Biochemist: The target is tRNA (cytidine(34)-2'-O)-methyltransferase from Alphaproteobacteria: MTMNPTFEIVLFQPEIPPNTGNIIRLCANTGSRLHLIKPLGFDLSNKSLRRAGLDYKKNVEIIIHNNLKSFFEKNSQQNIYMFTKFGNTSYEKVNYKHGDFLLFGSESKGYTDEVFKIMKNRIKIFIPMLPNSRSINLANSVSICLFEAWRQNSFDYFKIMK

The starting nanobody, numbered sequentially rather than by an antibody scheme, is: QVQLVESGGGLVQAGGSLRLSCAASGSISNIDAMGWYRQAPGKQRELVAAILNGSALIYADSVKGRFTLSRDNAKNTVYLQMNSLKPEDTAVYYCNVVIDDNYWGQGTQVTVSS

The predicted pose of the binder on its target:
């Protein structure tokens, strides 16, 4: 039985297996669905990735997309928030609803120009930091944004089929 | 030594259904992952669907909503129900089981005619 996810987390071309593994666990613990947009910087059979996803009591669904265009063609009617340091809206000032898509860039390169073109009319959101700070780790960025979105929705959740 | 027995492939018309089965036997301790990959002529092998130990279900976007992965832990068997088949689903389908290493089935041909 398929359940409505709390939020949809989207990783554009993620590169570092431990980050994706931590995000898989985060999605399992929050009832969120995970989307991975290829190319990935790792193999899905990677032991670090597999072990980080181990929780036999909780299901998580992961969807692999060949590219951002195919992802967008299927999901263009949804609210998609693009997280980037170049955003002009602080993450906490957005009004999040269950099922919203939260898009994050790759660890070393962020997004390609094509992504910015496709997402031209989408809200670009940033996480505030002290001046001259280095970028926040991908898994931490997802956690910060996901839990703010979930807090706004009273930490309500939909059952995931076991 | 682990043995994989695959079944369920064949020829089907577009819009049809097939159910693939893969049973793992032999020296099995802990199965970290079970699933299916496919390879069409001239293309790289790609993930179709997998289940990670601990219940993470992975689907390629191209099959989400049409294919359903399930497992029977008592039999160490994974099933792939393939509905609404399309000609682009034509490929050799390989069972994959991860224990201490990757184990691969010999492959089963799925051919979807238009």
């Amino acid at each position: 039985m398929t359940m409505n996810p709390t939020f949809e987390i989207v990783l554009f071309q993620p590169e570092i297996p431990p980050n994706t593994g931590n995000i898989i666990r985060l999605c399992a613990n929050t009832g969120s669905r995970l989307h991975l947009i290829k190319p990935l910087g790792f193999d899905l059979s990677n032991k670090s990735l597999r072990r980080a996803g181990l929780d036999y009591k909780k299901n998580v669904e992961i969807i692999i997309h060949n590219n951002l265009k195919s992802f967008f063609e299927k999901n263009s009617q949804q609210n998609i928030y693009m997280f980037t340091k170049f955003g002009n809206t602080s993450y906490e000032k957005v009004n999040y609803k269950h099922g919203d898509f939260l898009l994050f860039g790759s660890e070393s390169k962020g997004y390609t120009d094509e992504v910015f073109k496709i997402m031209k009319n989408r809200i670009k959101i940033f996480i505030p930091m002290l001046p001259n700070s280095r970028s926040i780790n991908l898994a931490n960025s997802v956690s910060i944004c996901l839990f703010e979105a979930w807090r706004q929705n009273s930490f309500d959740y939909f059952k995931i089929m076991k | 030594q682990v043995q994989l027995v695959e079944s369920g492939g064949g020829l089907v018309q577009a819009g049809g259904s097939l159910r693939l089965s893969c049973a793992a036997s032999g020296s099995i301790s802990n199965i970290d992952a079970m699933g299916w990959y496919r390879q069409a002529p001239g293309k790289q092998r790609e993930l179709v669907a997998a289940i990670l130990n601990g219940s993470a279900l992975i689907y390629a976007d191209s099959v989400k909503g049409r294919f359903t992965l399930s497992r029977d832990n008592a039999k160490n068997t994974v099933y792939l129900q393939m509905n609404s088949l399309k000609p682009e689903d034509t490929a050799v389908y390989y069972c994959n089981v991860v224990i201490d290493d990757n184990y691969w089935g010999q492959g089963t041909q799925v051919t979807v005619s238009s």

Structural biologist: Every structure here is predicted, and every statement about binding is inferred from those models, not measured.

Biochemist: What does Y59->N in the binder's CDR2 do?

Structural biologist: This mutant is expected to be a weaker binder. Asparagine keeps the backbone hydrogen bonds to target I62 and I64, and binder L47 even gains contact with target L44, so the contacts don't explain the loss. Tyrosine stays.

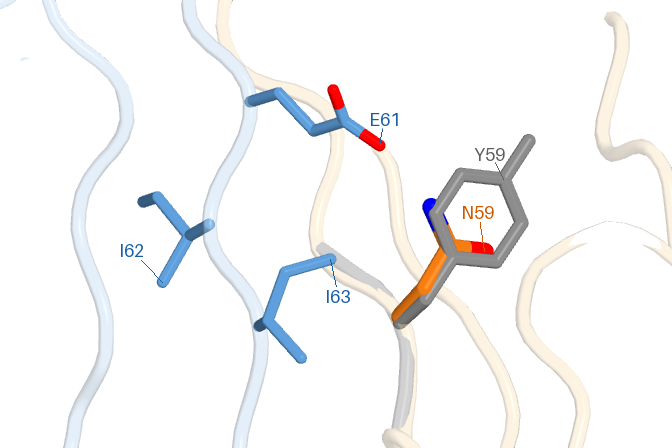
Y59->N near target E61, I62 and I63, with the old side chain gray, the new one orange and target residues blue. Only one of the repeated predictions is pictured each time, with dashes for its possible hydrogen bonds; the text follows the consensus of the predictions, so the two can differ.

Biochemist: And S55->M, in the same loop?

Structural biologist: Predicted binding is about the same. Serine only grazes target Y56, K58, N59 and V60, whereas methionine rests against target I24 and R50 and forms a backbone hydrogen bond with V60. The new contacts bring no clear benefit, so the parent sequence stands.

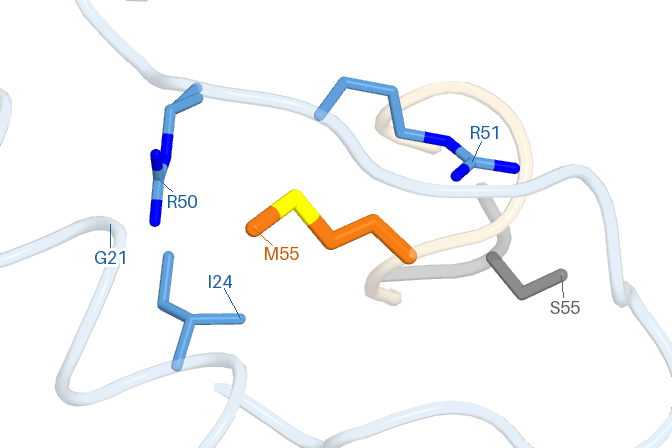
S55->M, with the old binder laid onto the new pose, near target G21, I24, R50 and R51.

Biochemist: What about D100->M in CDR3?

Structural biologist: A much weaker binder is expected, and the change is dropped. The aspartate has no consistent contact with the target, yet with methionine the nanobody cannot be placed reliably. Perhaps the aspartate supports the loop's shape, but the contacts offer no explanation.

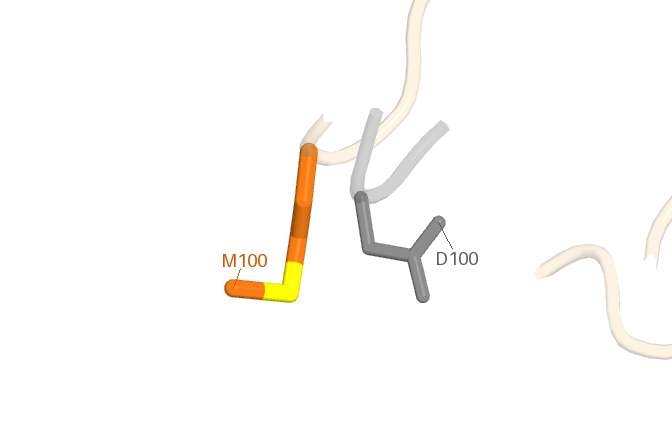
D100->M, with no target residue close enough to draw.

Biochemist: How does Y59->A fare?

Structural biologist: It is expected to be a weaker binder than the parent sequence, so it isn't kept. The backbone bonds to target I62 and I64 survive, but binder D61 loses its backbone hydrogen bond to target K74. Since asparagine also falls short, I infer that the tyrosine ring helps organize this part of the nanobody.

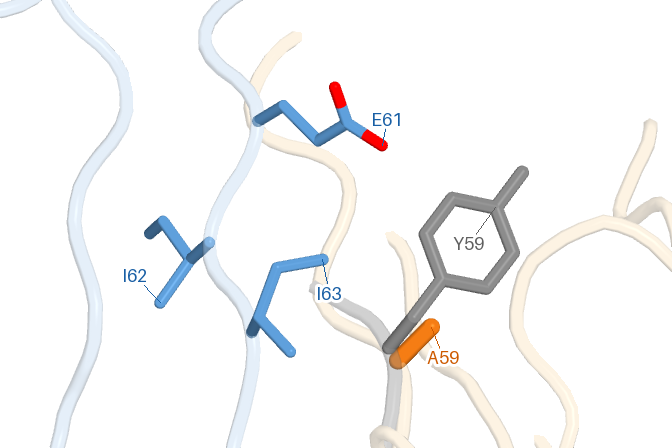
Y59->A beside target E61, I62 and I63.

Biochemist: What happens with S55->D?

Structural biologist: The mutant is expected to bind about as well as the parent sequence, which stays. Like serine, aspartate merely brushes the target, here along K57 through V60. Its negative charge finds no steady salt bridge despite the nearby lysines.

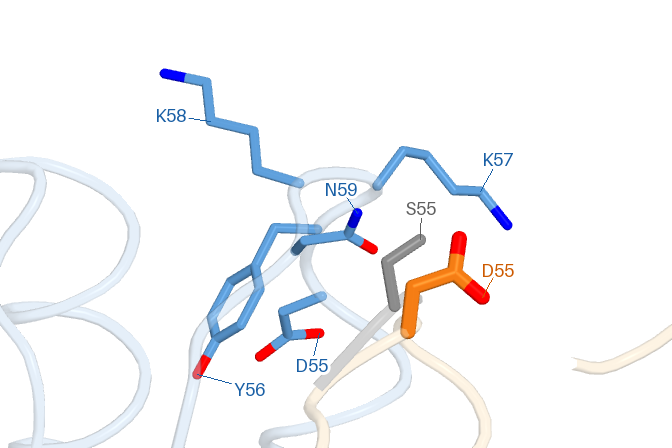
S55->D alongside target D55, Y56, K57, K58 and N59.

Biochemist: And N102->Y in CDR3?

Structural biologist: The prediction is a weaker binder, so asparagine remains. It has no lasting target contact, while tyrosine lies against target S45 and hydrogen-bonds to it. That gain doesn't account for the result; the bulky ring may carry a cost within the binder.

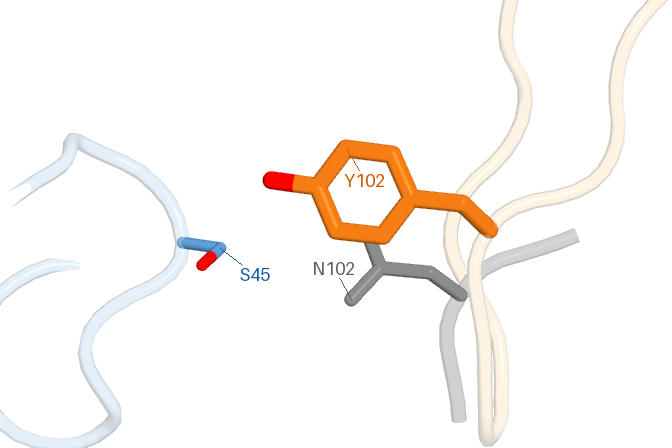
N102->Y next to target S45.

Biochemist: What does D100->L give?

Structural biologist: This one is expected to be a far weaker binder and is set aside. As with methionine, replacing an aspartate that has no steady target partner leaves the binding arrangement uncertain. Both replacements are hydrophobic, which suggests the loop needs charge or polarity here.

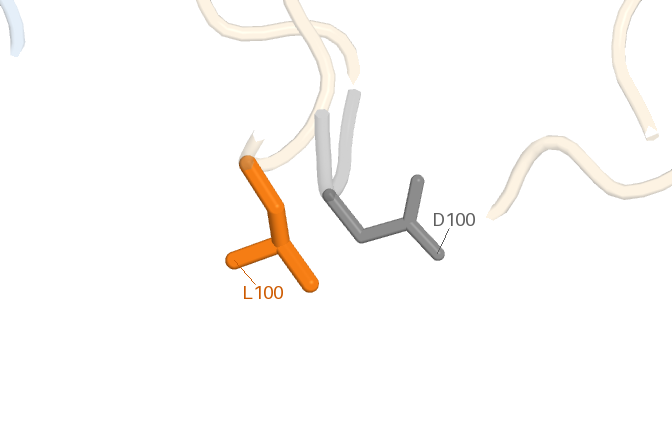
D100->L, with no target residue within drawing range.

Biochemist: How about V98->I, also in CDR3?

Structural biologist: That mutant is expected to be a stronger binder, and it becomes the parent sequence. Valine only skims target R50. Isoleucine, one carbon larger, settles against target S45, while binder framework residue L47 gains contact with target L44. The extra reach probably improves the fit along this target loop.

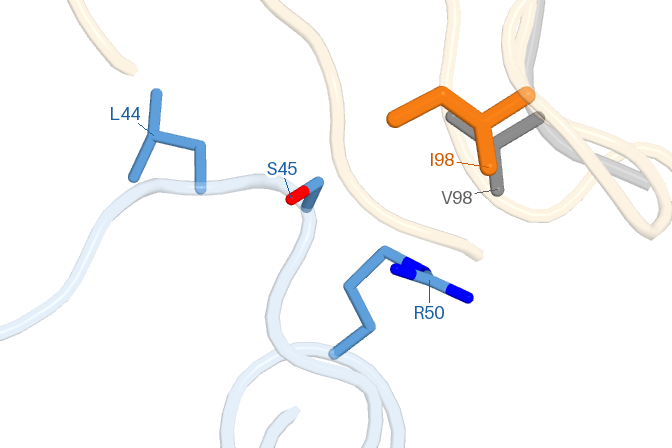
V98->I with target L44, S45 and R50.

Biochemist: What comes of I58->T in CDR2?

Structural biologist: We expect a much weaker binder, so isoleucine is retained. It nestles against target L44, I62 and I64, and with threonine the complex can't be modelled with confidence. A smaller side chain bearing a hydroxyl is probably a poor match for that hydrophobic patch.

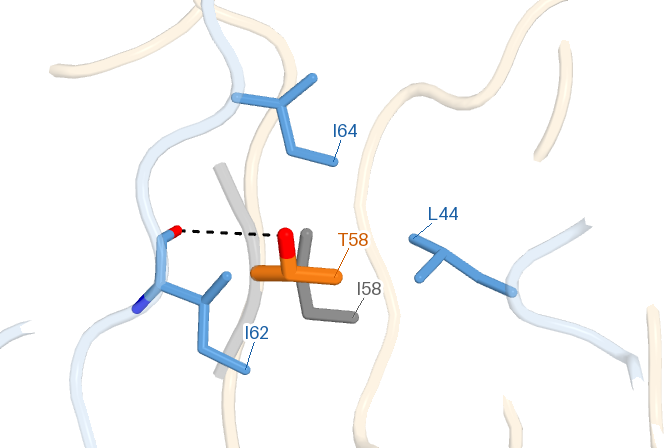
I58->T facing target L44, I62 and I64.

Biochemist: And S55->T?

Structural biologist: It is expected to be neither stronger nor weaker. In the current parent sequence, serine already makes a backbone hydrogen bond with target V60. Threonine preserves it and adds contact with target K57, to no evident advantage, so serine stays.

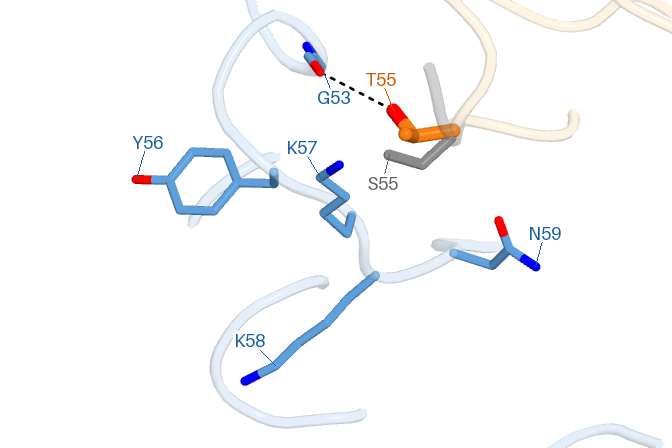
S55->T near target G53, Y56, K57, K58 and N59.

Biochemist: What about N53->L in CDR2?

Structural biologist: Expected binding is essentially unchanged, and the change isn't carried forward. Both side chains lean on target L54. A leucine pair might look attractive, but this contact seems to accept a polar or nonpolar partner of similar size.

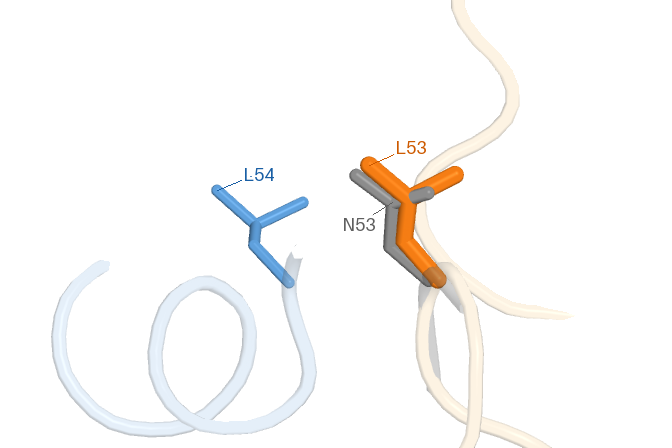
N53->L beside target L54.

Biochemist: How does S55->N compare?

Structural biologist: A similar binder is expected, leaving the parent sequence as it is. Asparagine keeps the backbone bond to target V60, touches target Y56 and K58, and hydrogen-bonds to the Y56 backbone. With methionine, aspartate and threonine also neutral, this side chain appears to matter little.

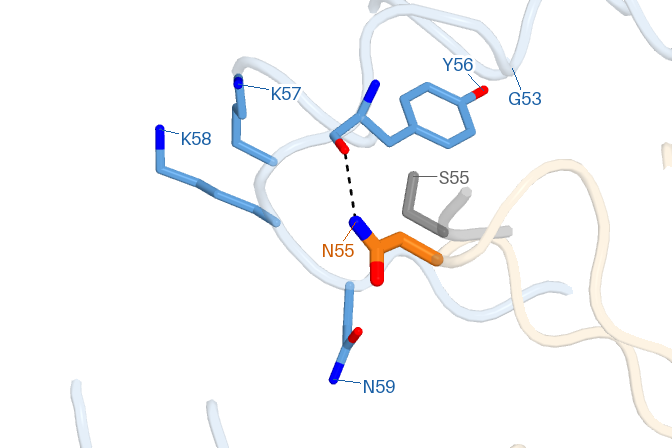
S55->N among target G53, Y56, K57, K58 and N59.

Biochemist: What does A33->V in CDR1 do?

Structural biologist: It is expected to make a stronger binder, and it joins V98->I in the parent sequence. Alanine has no stable target contact, but valine reaches target R50, the helix residue that forms a salt bridge with binder D32 in the starting design. Arginine has a long hydrocarbon stem, which plausibly suits valine's methyl groups.

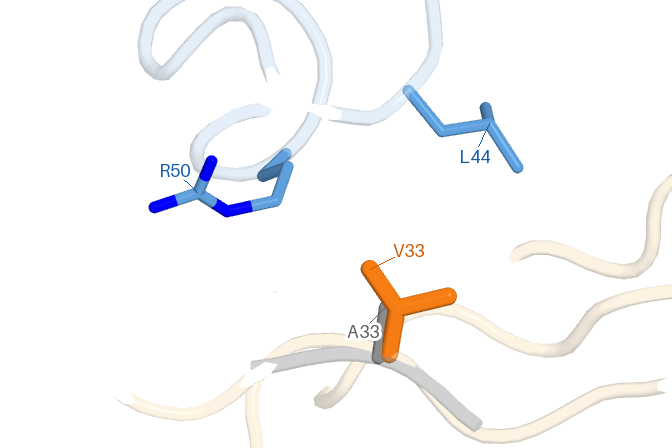
A33->V near target L44 and R50.

Biochemist: And I98->D?

Structural biologist: This mutant is expected to be a far weaker binder, so isoleucine stays. In the parent sequence it lies against target L44, S45 and R50. Aspartate still touches S45, hydrogen-bonds to it and forms a salt bridge with R50, but loses L44. Those polar bonds probably can't repay the lost hydrophobic packing and the cost of stripping water from a charge.

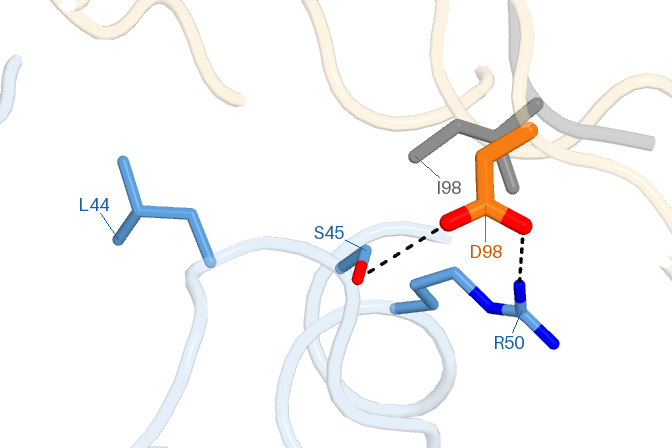
I98->D with target L44, S45 and R50.

Biochemist: What happens with L52->M in CDR2?

Structural biologist: A stronger binder is expected, and the change is kept. Both leucine and methionine rest on target R50. The differences lie nearby: binder S55 and A56 gain contact with target Y56, while binder V33 loses its contact with R50. The flexible, unbranched methionine may let CDR2 settle more closely against the target.

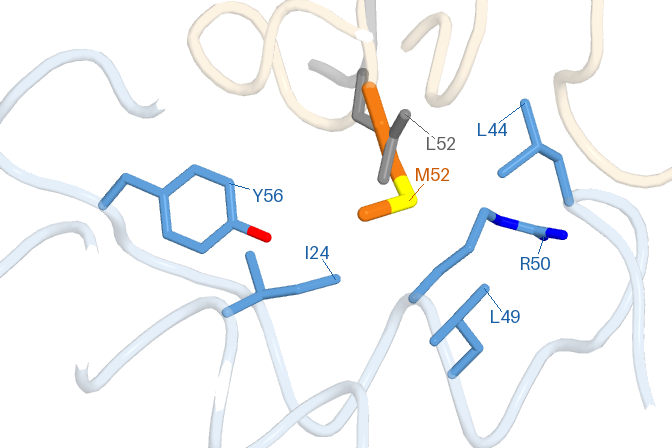
L52->M amid target I24, L44, L49, R50 and Y56.

Biochemist: Which design is best overall?

Structural biologist: The one carrying A33->V/L52->M/V98->I. It is expected to be a much stronger binder than the starting nanobody, and its interface is confidently predicted. Its sequence is: QVQLVESGGGLVQAGGSLRLSCAASGSISNIDVMGWYRQAPGKQRELVAAIMNGSALIYADSVKGRFTLSRDNAKNTVYLQMNSLKPEDTAVYYCNVIIDDNYWGQGTQVTVSS

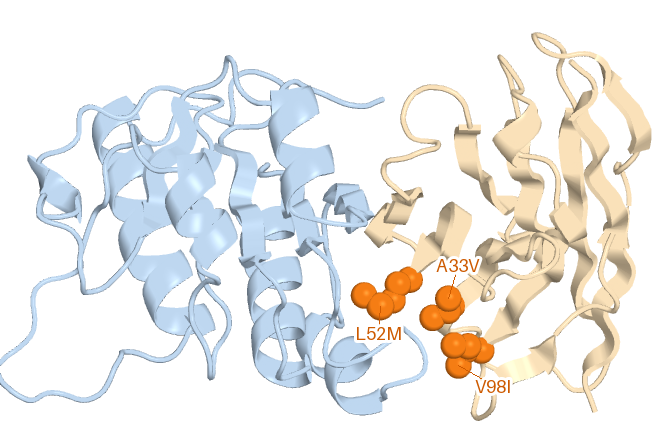
The whole final complex, with the target pale blue, the binder pale orange and the side chains of A33->V/L52->M/V98->I as orange spheres.

Biochemist: So what does this target want from a binder?

Structural biologist: The predictions favor a CDR2 that pairs backbone to backbone with a target strand, joining binder S55, L57 and Y59 to target V60, I62 and I64. Beside that, they favor hydrophobic side chains: binder I58 on target L44, I62 and I64, binder L47 on target L44, and binder I98 on target L44 and S45.

Around target R50, the preferred model has a salt bridge from binder D32 and packing from binder M52. Valine is favored over alanine at binder position 33, though its own contact doesn't persist. The framework adds salt bridges from binder D61 to target K74 and from binder K64 to target E61, but no mutant tests D32, D61 or K64 directly.

Binder position 55 tolerates varied side chains, and 53 accepts leucine, without predicted gain. The predictions argue against polar replacements at binder positions 58 and 98, smaller residues in place of Y59, tyrosine at 102 and hydrophobic replacements for D100. They favor modest adjustments in nonpolar shape near target L44 and R50 over simply adding hydrogen bonds or charges.